Nanobody design against 2-iminobutanoate/2-iminopropanoate deaminase

The target was 2-iminobutanoate/2-iminopropanoate deaminase from Carnobacteriaceae.

Target sequence: MSGYNTVLARNTENAPKSSLSTQSVAFSHYNHLSAQLPLDPATGKMVAGGAKEQAEQCLKNMKAIVESVAHDMDDVVAVTIFLKDSADMAAVDEVYTTFFQNGVPARTTLAVSALPMDALVQIDAVVSNAEGTPPVA

Starting nanobody, numbered sequentially along the chain: DVQLVESGGGLVQPGGSLRLSCAASESNFSKYARAWYRQGPGEQRELVAVIVSSGRAFYADSVKGRFTISRDNAKNMVYLLMSNLRPEDTAVYYCNRKKRGPWGQGTQVTVSS

Modelled complex:
Amino acid sequence: MSGYNTVLARNTENAPKSSLSTQSVAFSHYNHLSAQLPLDPATGKMVAGGAKEQAEQCLKNMKAIVESVAHDMDDVVAVTIFLKDSADMAAVDEVYTTFFQNGVPARTTLAVSALPMDALVQIDAVVSNAEGTPPVA
Amino acid sequence: DVQLVESGGGLVQPGGSLRLSCAASESNFSKYARAWYRQGPGEQRELVAVIVSSGRAFYADSVKGRFTISRDNAKNMVYLLMSNLRPEDTAVYYCNRKKRGPWGQGTQVTVSS
């Protein structure tokens, strides 16, 4: 399979799905992930709690997507964190570090005026298909 | 420090079976995907199988239906059960965290009549 030259879109039942976006799209040496809202994939509803609890769910959804394409969180190259309120950054960082224990990816953090569904946090990532680990369907 | 020790290779006839083992000394073993790779003479190292932390397995097309990857998180072990072996399966087999960290010495598998 020449996975590096194919646009490969994949979804898992273990993360929230959308008719308007694919959870992971691989091309060349990268998987491009849809940014994760703090939705419980079983219910489709926003999780209870503040920014820490919401960030945890975003990262759980991201982890499920990454694993569904034969990777793990160590393969995350870059992360963008969107915050409703920059004062929440410390709470988000507390849970964030538990998902990146062997080093942290490149990171951009932004405060925004609003997020979809009144979320406090949304997190997106780019994941490596590093040389020697081509996409696997 | 991460150390990987592969074992279980050997000489086997076509159609035979082998079970490879990989001992890892890494903390947080259960949190990471584990993989088997192989390298034949004069060839580049190629991915054979992946098992993610949830236990879901993925395989190269050339080994689907013949090889089974598994893990034992309590013992920090990864296994590769190879069945119906073919001469083209001859290679040094390595386990690794998807090309992260150092490679072990590997274990030689030779399939010959």
């Amino acid at each position: 399979m020449s996975g590096y030259n194919t646009v490969l879109a994949r979804n898992t039942e273990n993360a929230p799905k959308s008719s308007l976006s694919t959870q992971s799209v691989a091309f060349s040496h990268y998987n491009h992930l849809s940014a994760q809202l703090p939705l419980d994939p079983a219910t489709g509803k926003m999780v209870a709690g503040g920014a820490k609890e919401q960030a945890e769910q975003c990262l759980k959804n991201m982890k499920a997507i990454v694993e569904s394409v034969a990777h793990d969180m160590d393969d995350v190259v870059a992360v963008t964190i969107f915050l409703k309120d920059s004062a929440d950054m410390a709470a988000v960082d507390e849970v964030y570090t538990t998902f990146f224990q062997n080093g942290v990816p490149a990171r951009t953090t932004l405060a925004v005026s609003a997020l979809p569904m009144d979320a406090l946090v949304q997190i997106d990532a780019v994941v490596s298909n590093a040389e020697g680990t081509p996409p696997v369907a | 420090d991460v150390q990987l020790v592969e074992s279980g290779g050997g000489l086997v006839q076509p159609g035979g079976s082998l079970r490879l083992s990989c001992a890892a000394s890494e903390s947080n073993f259960s949190k990471y995907a584990r993989a088997w790779y192989r390298q034949g003479p004069g060839e580049q190292r190629e991915l054979v199988a992946v098992i993610v932390s949830s236990g879901r397995a993925f395989y190269a097309d050339s080994v689907k239906g013949r090889f089974t990857i598994s893990r034992d998180n309590a013992k920090n072990m990864v296994y590769l059960l190879m069945s119906n072996l073919r001469p083209e399966d001859t290679a040094v087999y390595y386990c690794n965290r998807k090309k992260r960290g150092p490679w072990g010495q590997g274990t030689q598998v030779t399939v010959s009549s």

All structures and effects on binding described here were computed rather than measured, and reflect how a structure prediction model judged the interface.

The first candidate, Y32→E + Y59→F in the binder's CDR1 and CDR2, was predicted to weaken binding relative to the starting design. Y32 had packed against target D74 and N102 and hydrogen bonded to N102, while Y59 had no stable contact. The model could not place the candidate reliably. A carboxylate beside target D74 was a plausible cause, although the two changes were not separated.

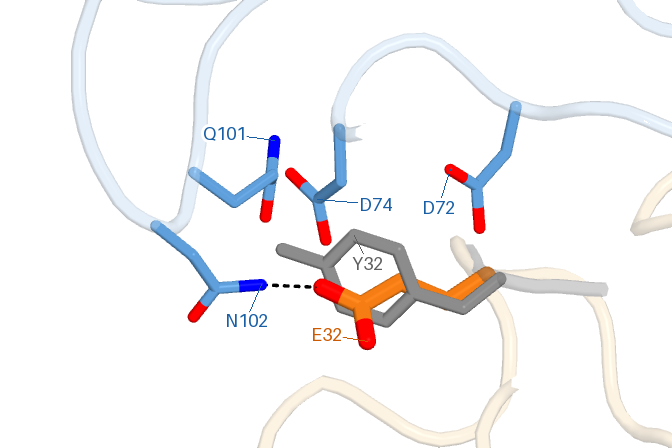
Y32→E near target D74 and N102, with the old side chain in gray, the new one in orange and target residues in blue. Here and below, any dashes link polar atoms that lie close in one sampled model; the description keeps to bonds found in a majority of the models.

With Y32→D + K98→S, predicted affinity fell sharply. In CDR3, K98 had hydrogen bonded to target H71 and the backbone of A70, and formed a salt bridge with D75. No dependable pose emerged. Adding an acid and removing a base probably made a poor match for a target loop carrying D72, D74 and D75.

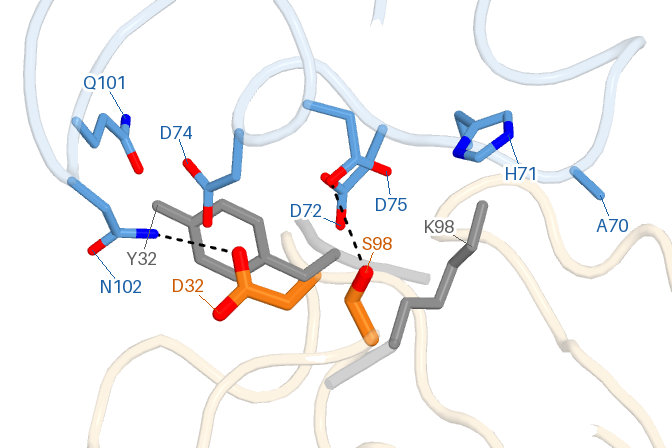
Y32→D + K98→S with target A70, H71, D74, D75 and N102.

V52→I + R100→F was far inferior to the starting design by the score. V52 in CDR2 had rested against target E67 and A70, and R100 in CDR3 had gripped the backbone of target D74 and paired with D75. The new pose was uncertain. Phenylalanine could supply neither of those polar interactions, and isoleucine may also have crowded the site that valine filled.

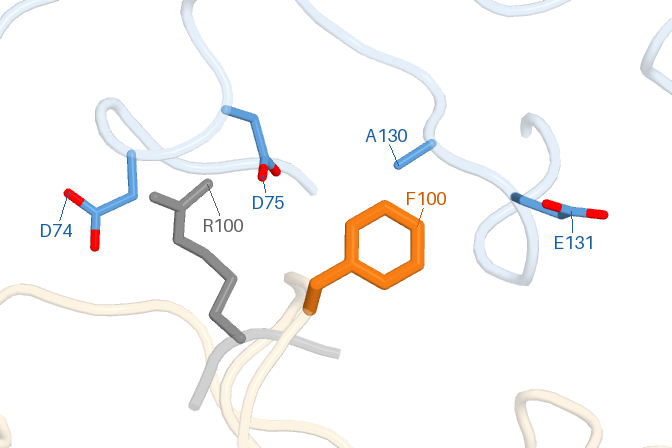
R100→F near target D74 and D75, with the candidate laid onto the earlier design's pose.

Y32→R + K98→R was predicted to strengthen binding and became the running best. R32 kept the hydrogen bond and packing with target N102 and formed a salt bridge with D74, against which tyrosine had only packed. R98 retained the hydrogen bonds to target A70 and H71, leaned on H71, and switched its salt bridge from D75 to E131. Long, basic side chains appeared to suit this acidic surface, though neither change could be credited alone.

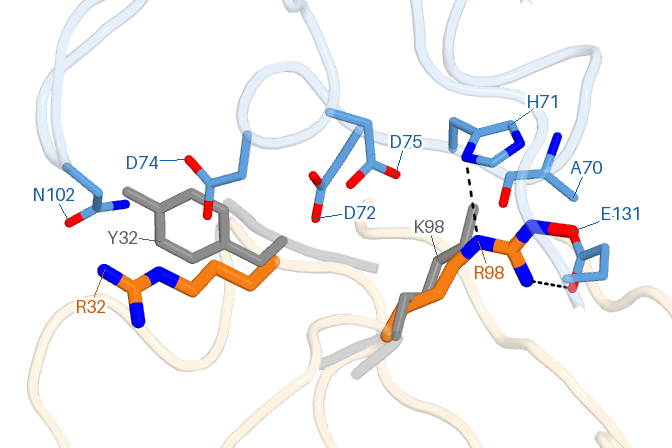
Y32→R + K98→R among target A70, H71, D74, D75, N102 and E131.

Predicted affinity fell with K31→R + S54→G + Y59→R + R98→N. In CDR1, R31 turned a glancing contact with target Q101 into a hydrogen bond. In CDR2, G54 lost serine's faint touch on target E67, and position 59 stayed clear of the target. The most visible loss was at 98, where asparagine, perhaps too short, held none of arginine's contacts with target A70, H71 and E131.

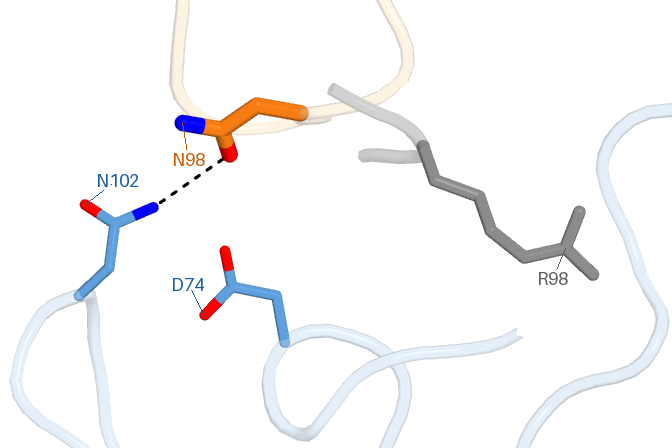
R98→N with target D74 and N102, the old binder laid onto the new pose.

K31→E + R56→Q was superior by the score and took over as the running best. K31 had only brushed target Q101, whereas E31 lay loosely against target K63 and D72. In CDR2, glutamine grazed target S68 much as arginine had. Replacing a positive charge with a negative one near K63 may have helped, but such light contacts offered no firm explanation.

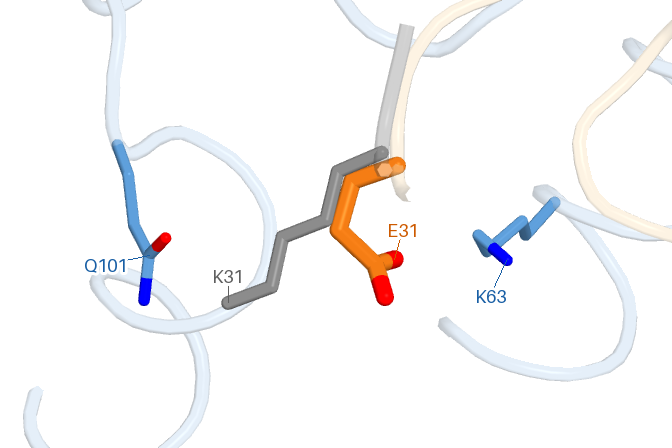
K31→E near target K63 and Q101.

R34→W + G55→L + K99→Y + G101→E raised predicted affinity, and all four changes were carried forward. Binder positions 34 in CDR1, 55 in CDR2 and 101 in CDR3 had no lasting contact with the target before or after. In CDR3, K99 had packed against target E131, which Y99 merely skimmed. The contacts did not account for the gain.

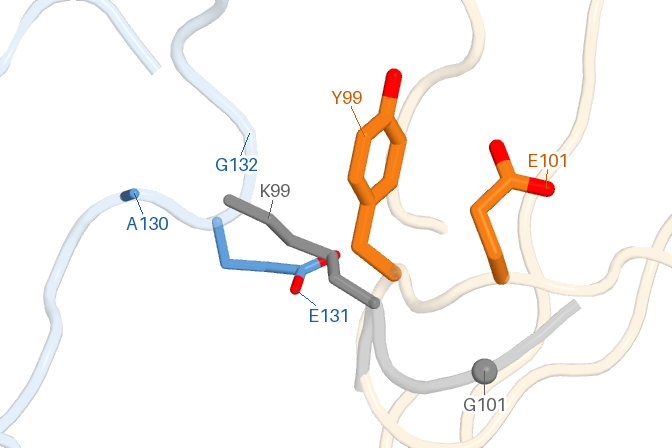
K99→Y + G101→E beside target A130, E131 and G132.

N28→H + R32→Y + V52→R was predicted to weaken binding greatly. N28 in CDR1 had been at the fringe of target Q101 and N102, and the candidate could not be docked with confidence. Restoring tyrosine gave up the charge that paired with target D74, but the starting design had tolerated that residue. This cast suspicion on fitting a long arginine into valine's place against target E67 and A70.

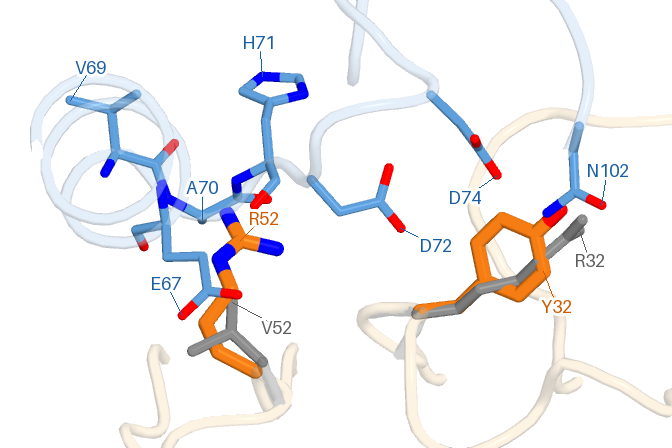
R32→Y + V52→R near target E67, A70, D74 and N102, with the candidate laid onto the earlier design's pose.

V50→W + R98→L brought a steep drop in predicted affinity. V50 in CDR2 had packed against target A70, and R98 had bonded to target A70, H71 and E131. The model found no convincing arrangement for the complex. Tryptophan may have been too large for the space beside A70, and leucine could not make arginine's polar contacts. Either change could have been responsible.

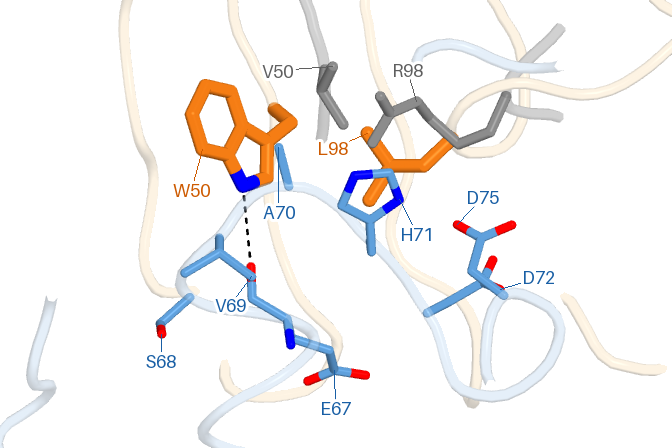
V50→W + R98→L around target E67, A70, H71 and D75.

N28→H + S53→H + R98→M was predicted to strengthen binding and became the running best. H28 packed against target Q101 and hydrogen bonded to it, where asparagine had hardly reached. In CDR2, H53 gave up serine's hydrogen bonds to target K63 and E67 and stayed only lightly in touch with them. M98 exchanged arginine's interactions with target A70, H71 and E131 for packing against T133, so a charge at 98 was evidently dispensable.

Other contacts shifted too. The binder's framework residue Y37 settled against target G132 and bonded to its backbone, and the backbone of binder S54 bonded to target E67, while binder R100 stopped packing against target D74. A flexible, uncharged methionine may have let the binder sit closer to the target's C-terminal loop.

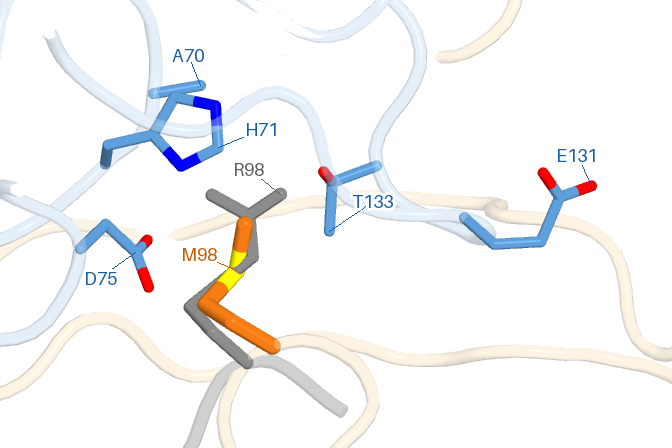
R98→M among target A70, H71, D75, E131 and T133.

R32→F + V52→T was far inferior by the score, and its binding mode was unresolved. Phenylalanine could not preserve the salt bridge from R32 to target D74. Threonine was close to valine in size but brought a hydroxyl into the packing against target E67 and A70. Both were plausible liabilities, and the candidate did not distinguish them.

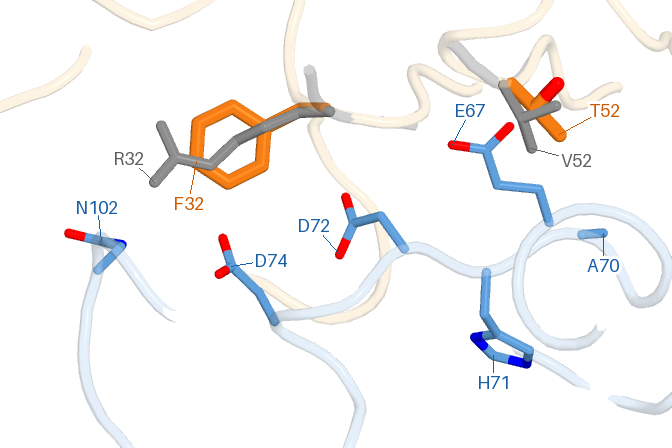
R32→F + V52→T near target E67, A70 and D74, with the candidate laid onto the earlier design's pose.

Predicted affinity fell a long way with V50→G + F58→W. Both CDR2 residues had packed against target A70, and F58 also lay against target S68 and V136. No trustworthy pose was obtained. Glycine probably left a gap in this nonpolar contact, and the larger ring at 58 may not have fitted its surroundings.

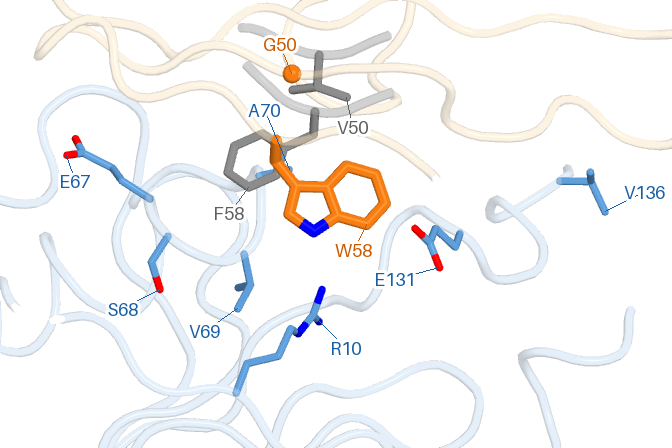
V50→G + F58→W around target S68, A70 and V136.

A33→Y + S54→Y + F58→M was also predicted to weaken binding severely. A33 in CDR1 had sat against target D72 and hydrogen bonded to it through the backbone, while S54 had used both backbone and side chain to hold target E67. The model could not settle on a pose. Bulky rings in place of these small residues may have obstructed close approach, and methionine removed the aromatic face that had covered target S68, A70 and V136.

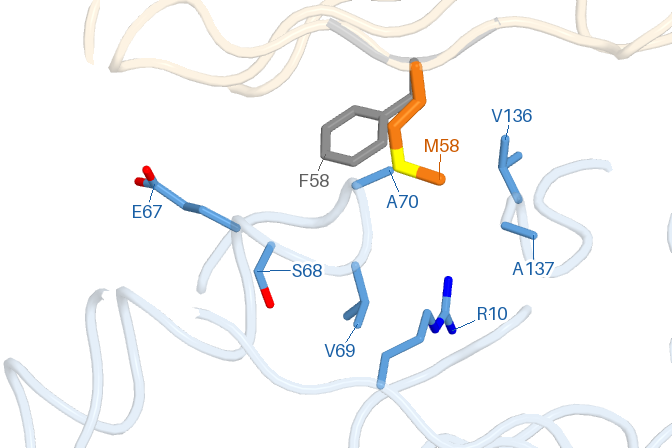
F58→M near target S68, A70 and V136, with the candidate laid onto the earlier design's pose.

H28→N + H53→S left predicted affinity about the same, and the running best was kept. N28 hydrogen bonded to target N102 instead of Q101. S53 regained a hydrogen bond to target E67, while the backbone of binder S54 lost its own. Because this candidate undid both histidines but retained M98, it pointed to R98→M as the main source of the gain those three changes had made together.

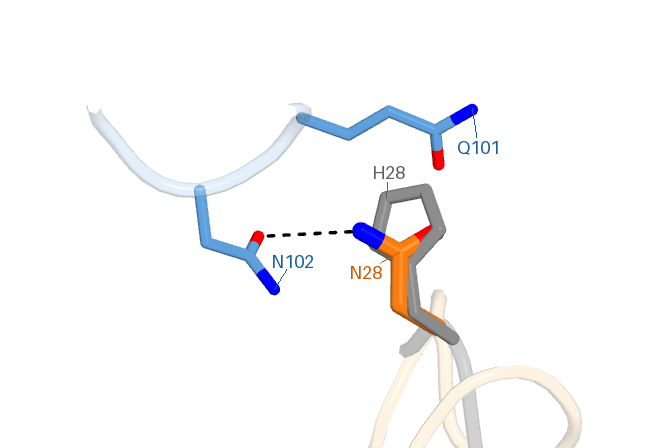
H28→N beside target Q101 and N102.

R32→Y + A33→R + F58→W + Y99→L scored far below the running best. The changes disturbed the binder's salt bridge to target D74, its close fit at D72, its packing over S68, A70 and V136, and the contact Y99 by then made with target E131 and G132. With no reliable pose, the loss could not be assigned. Placing another base beside the acidic loop was evidently not enough to offset it.

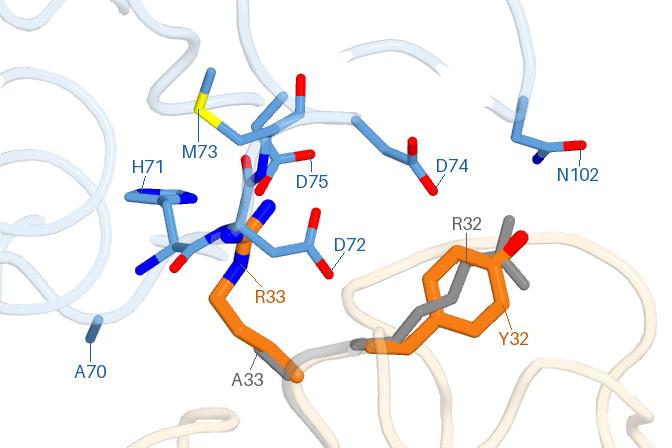
R32→Y + A33→R near target H71, D72 and D74, with the candidate laid onto the earlier design's pose.

A33→L + H53→S was predicted to weaken binding. L33 kept alanine's backbone bond and packing with target D72 and also reached H71, and S53 hydrogen bonded to target K63 and E67. However, binder E31 lost the salt bridge it had by then formed with target K63, and the backbone of binder S54 let go of target E67. Since H53→S had been part of a neutral candidate, leucine was the likelier cause, perhaps because its bulk displaced neighboring contacts.

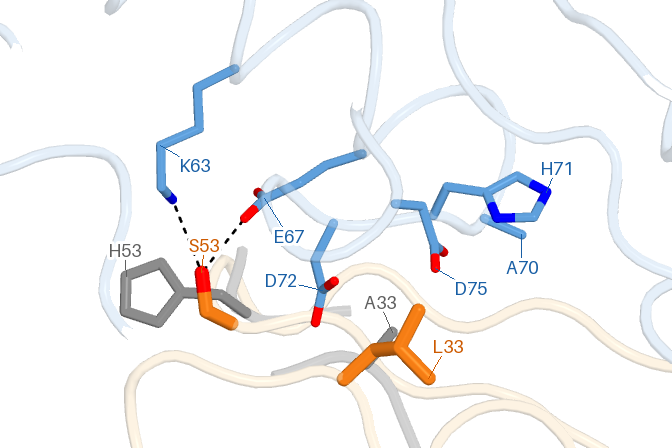
A33→L + H53→S with target K63, E67, H71 and D72.

With S54→Y + Y99→H, predicted affinity fell heavily. Y54 packed against target E67 but made none of serine's hydrogen bonds to it. H99 preserved tyrosine's packing against target E131 and G132 and added a hydrogen bond to the E131 backbone. The visible damage was therefore at 54, suggesting that a ring was a poor substitute for a small hydrogen bond donor at this target helix.

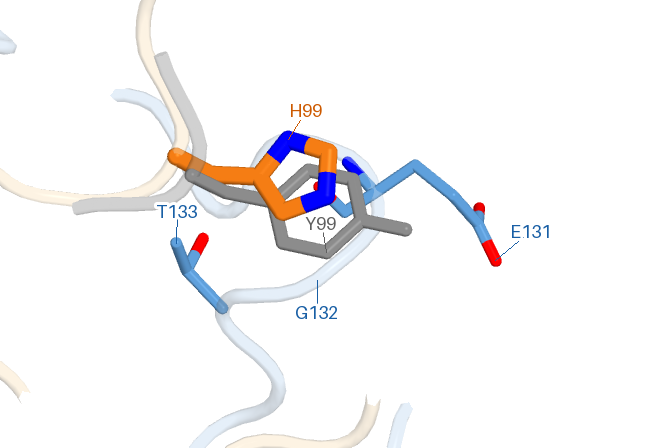
Y99→H beside target E131, G132 and T133.

H28→R + R32→L + Y59→E was far inferior by the score. R28 left target Q101, packed against N102 and took over the salt bridge with D74. L32 only skimmed target D72 and D74, and E59 lost tyrosine's slight contact with target V136. Binder H53 gained a hydrogen bond to target K63 and binder R100 packed against target D74 again, but binder E31 and Y37 lost their holds on target K63 and G132. Reaching D74 from position 28 apparently could not substitute for reaching it from 32, possibly because the binder had to shift.

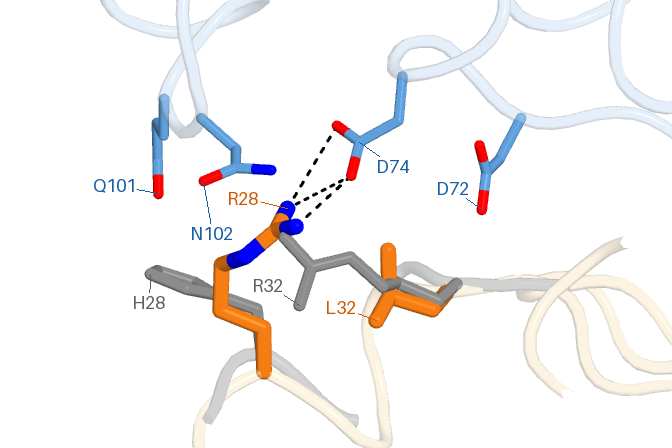
H28→R + R32→L near target D72, D74, Q101 and N102.

The best design overall was the one produced by N28→H + S53→H + R98→M. It had a confidently modelled interface and was predicted to bind far more strongly than the starting nanobody. Relative to the start, it carried N28→H + K31→E + Y32→R + R34→W + S53→H + G55→L + R56→Q + K98→M + K99→Y + G101→E.

Final sequence: DVQLVESGGGLVQPGGSLRLSCAASESHFSERAWAWYRQGPGEQRELVAVIVHSLQAFYADSVKGRFTISRDNAKNMVYLLMSNLRPEDTAVYYCNRMYREPWGQGTQVTVSS

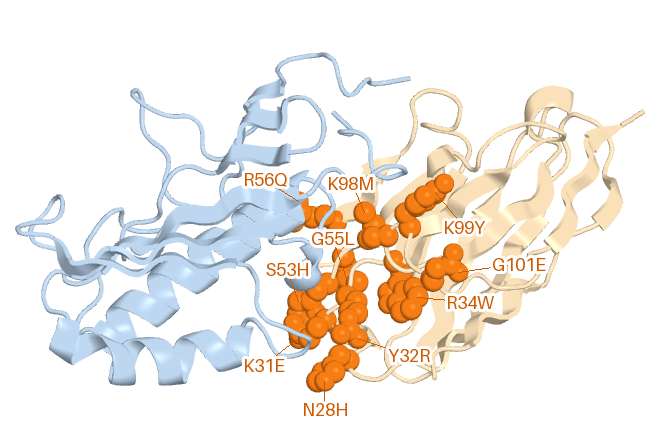
The whole final complex, with the target in pale blue, the binder in pale orange and side chains that differ from the start as orange spheres.

For this target, the predictions favored basic binder residues facing its acidic patch, with R32 and R97 paired with target D74 and R100 with D75. Around these, they favored a small A33 against target D72, a small hydrogen-bonding S54 at target E67, and an acidic E31 opposite target K63. Binder V50, V52 and F58 supplied closely fitted nonpolar packing around target A70. The target's C-terminal loop was met by binder M98 at T133, Y99 at E131 and G132, and framework Y37 and L47 at G132 and P134. Binder positions 28 and 53 appeared more forgiving.

The predictions disfavored candidates with acidic or purely nonpolar residues at binder position 32, bulkier residues at 33 or 54, short polar residues or leucine at 98, loss of arginine at 100, or replacements for V50, V52 and F58. Every candidate combined several changes, so these preferences remained inferences. New contacts did not by themselves raise predicted affinity, particularly when established ones were lost elsewhere.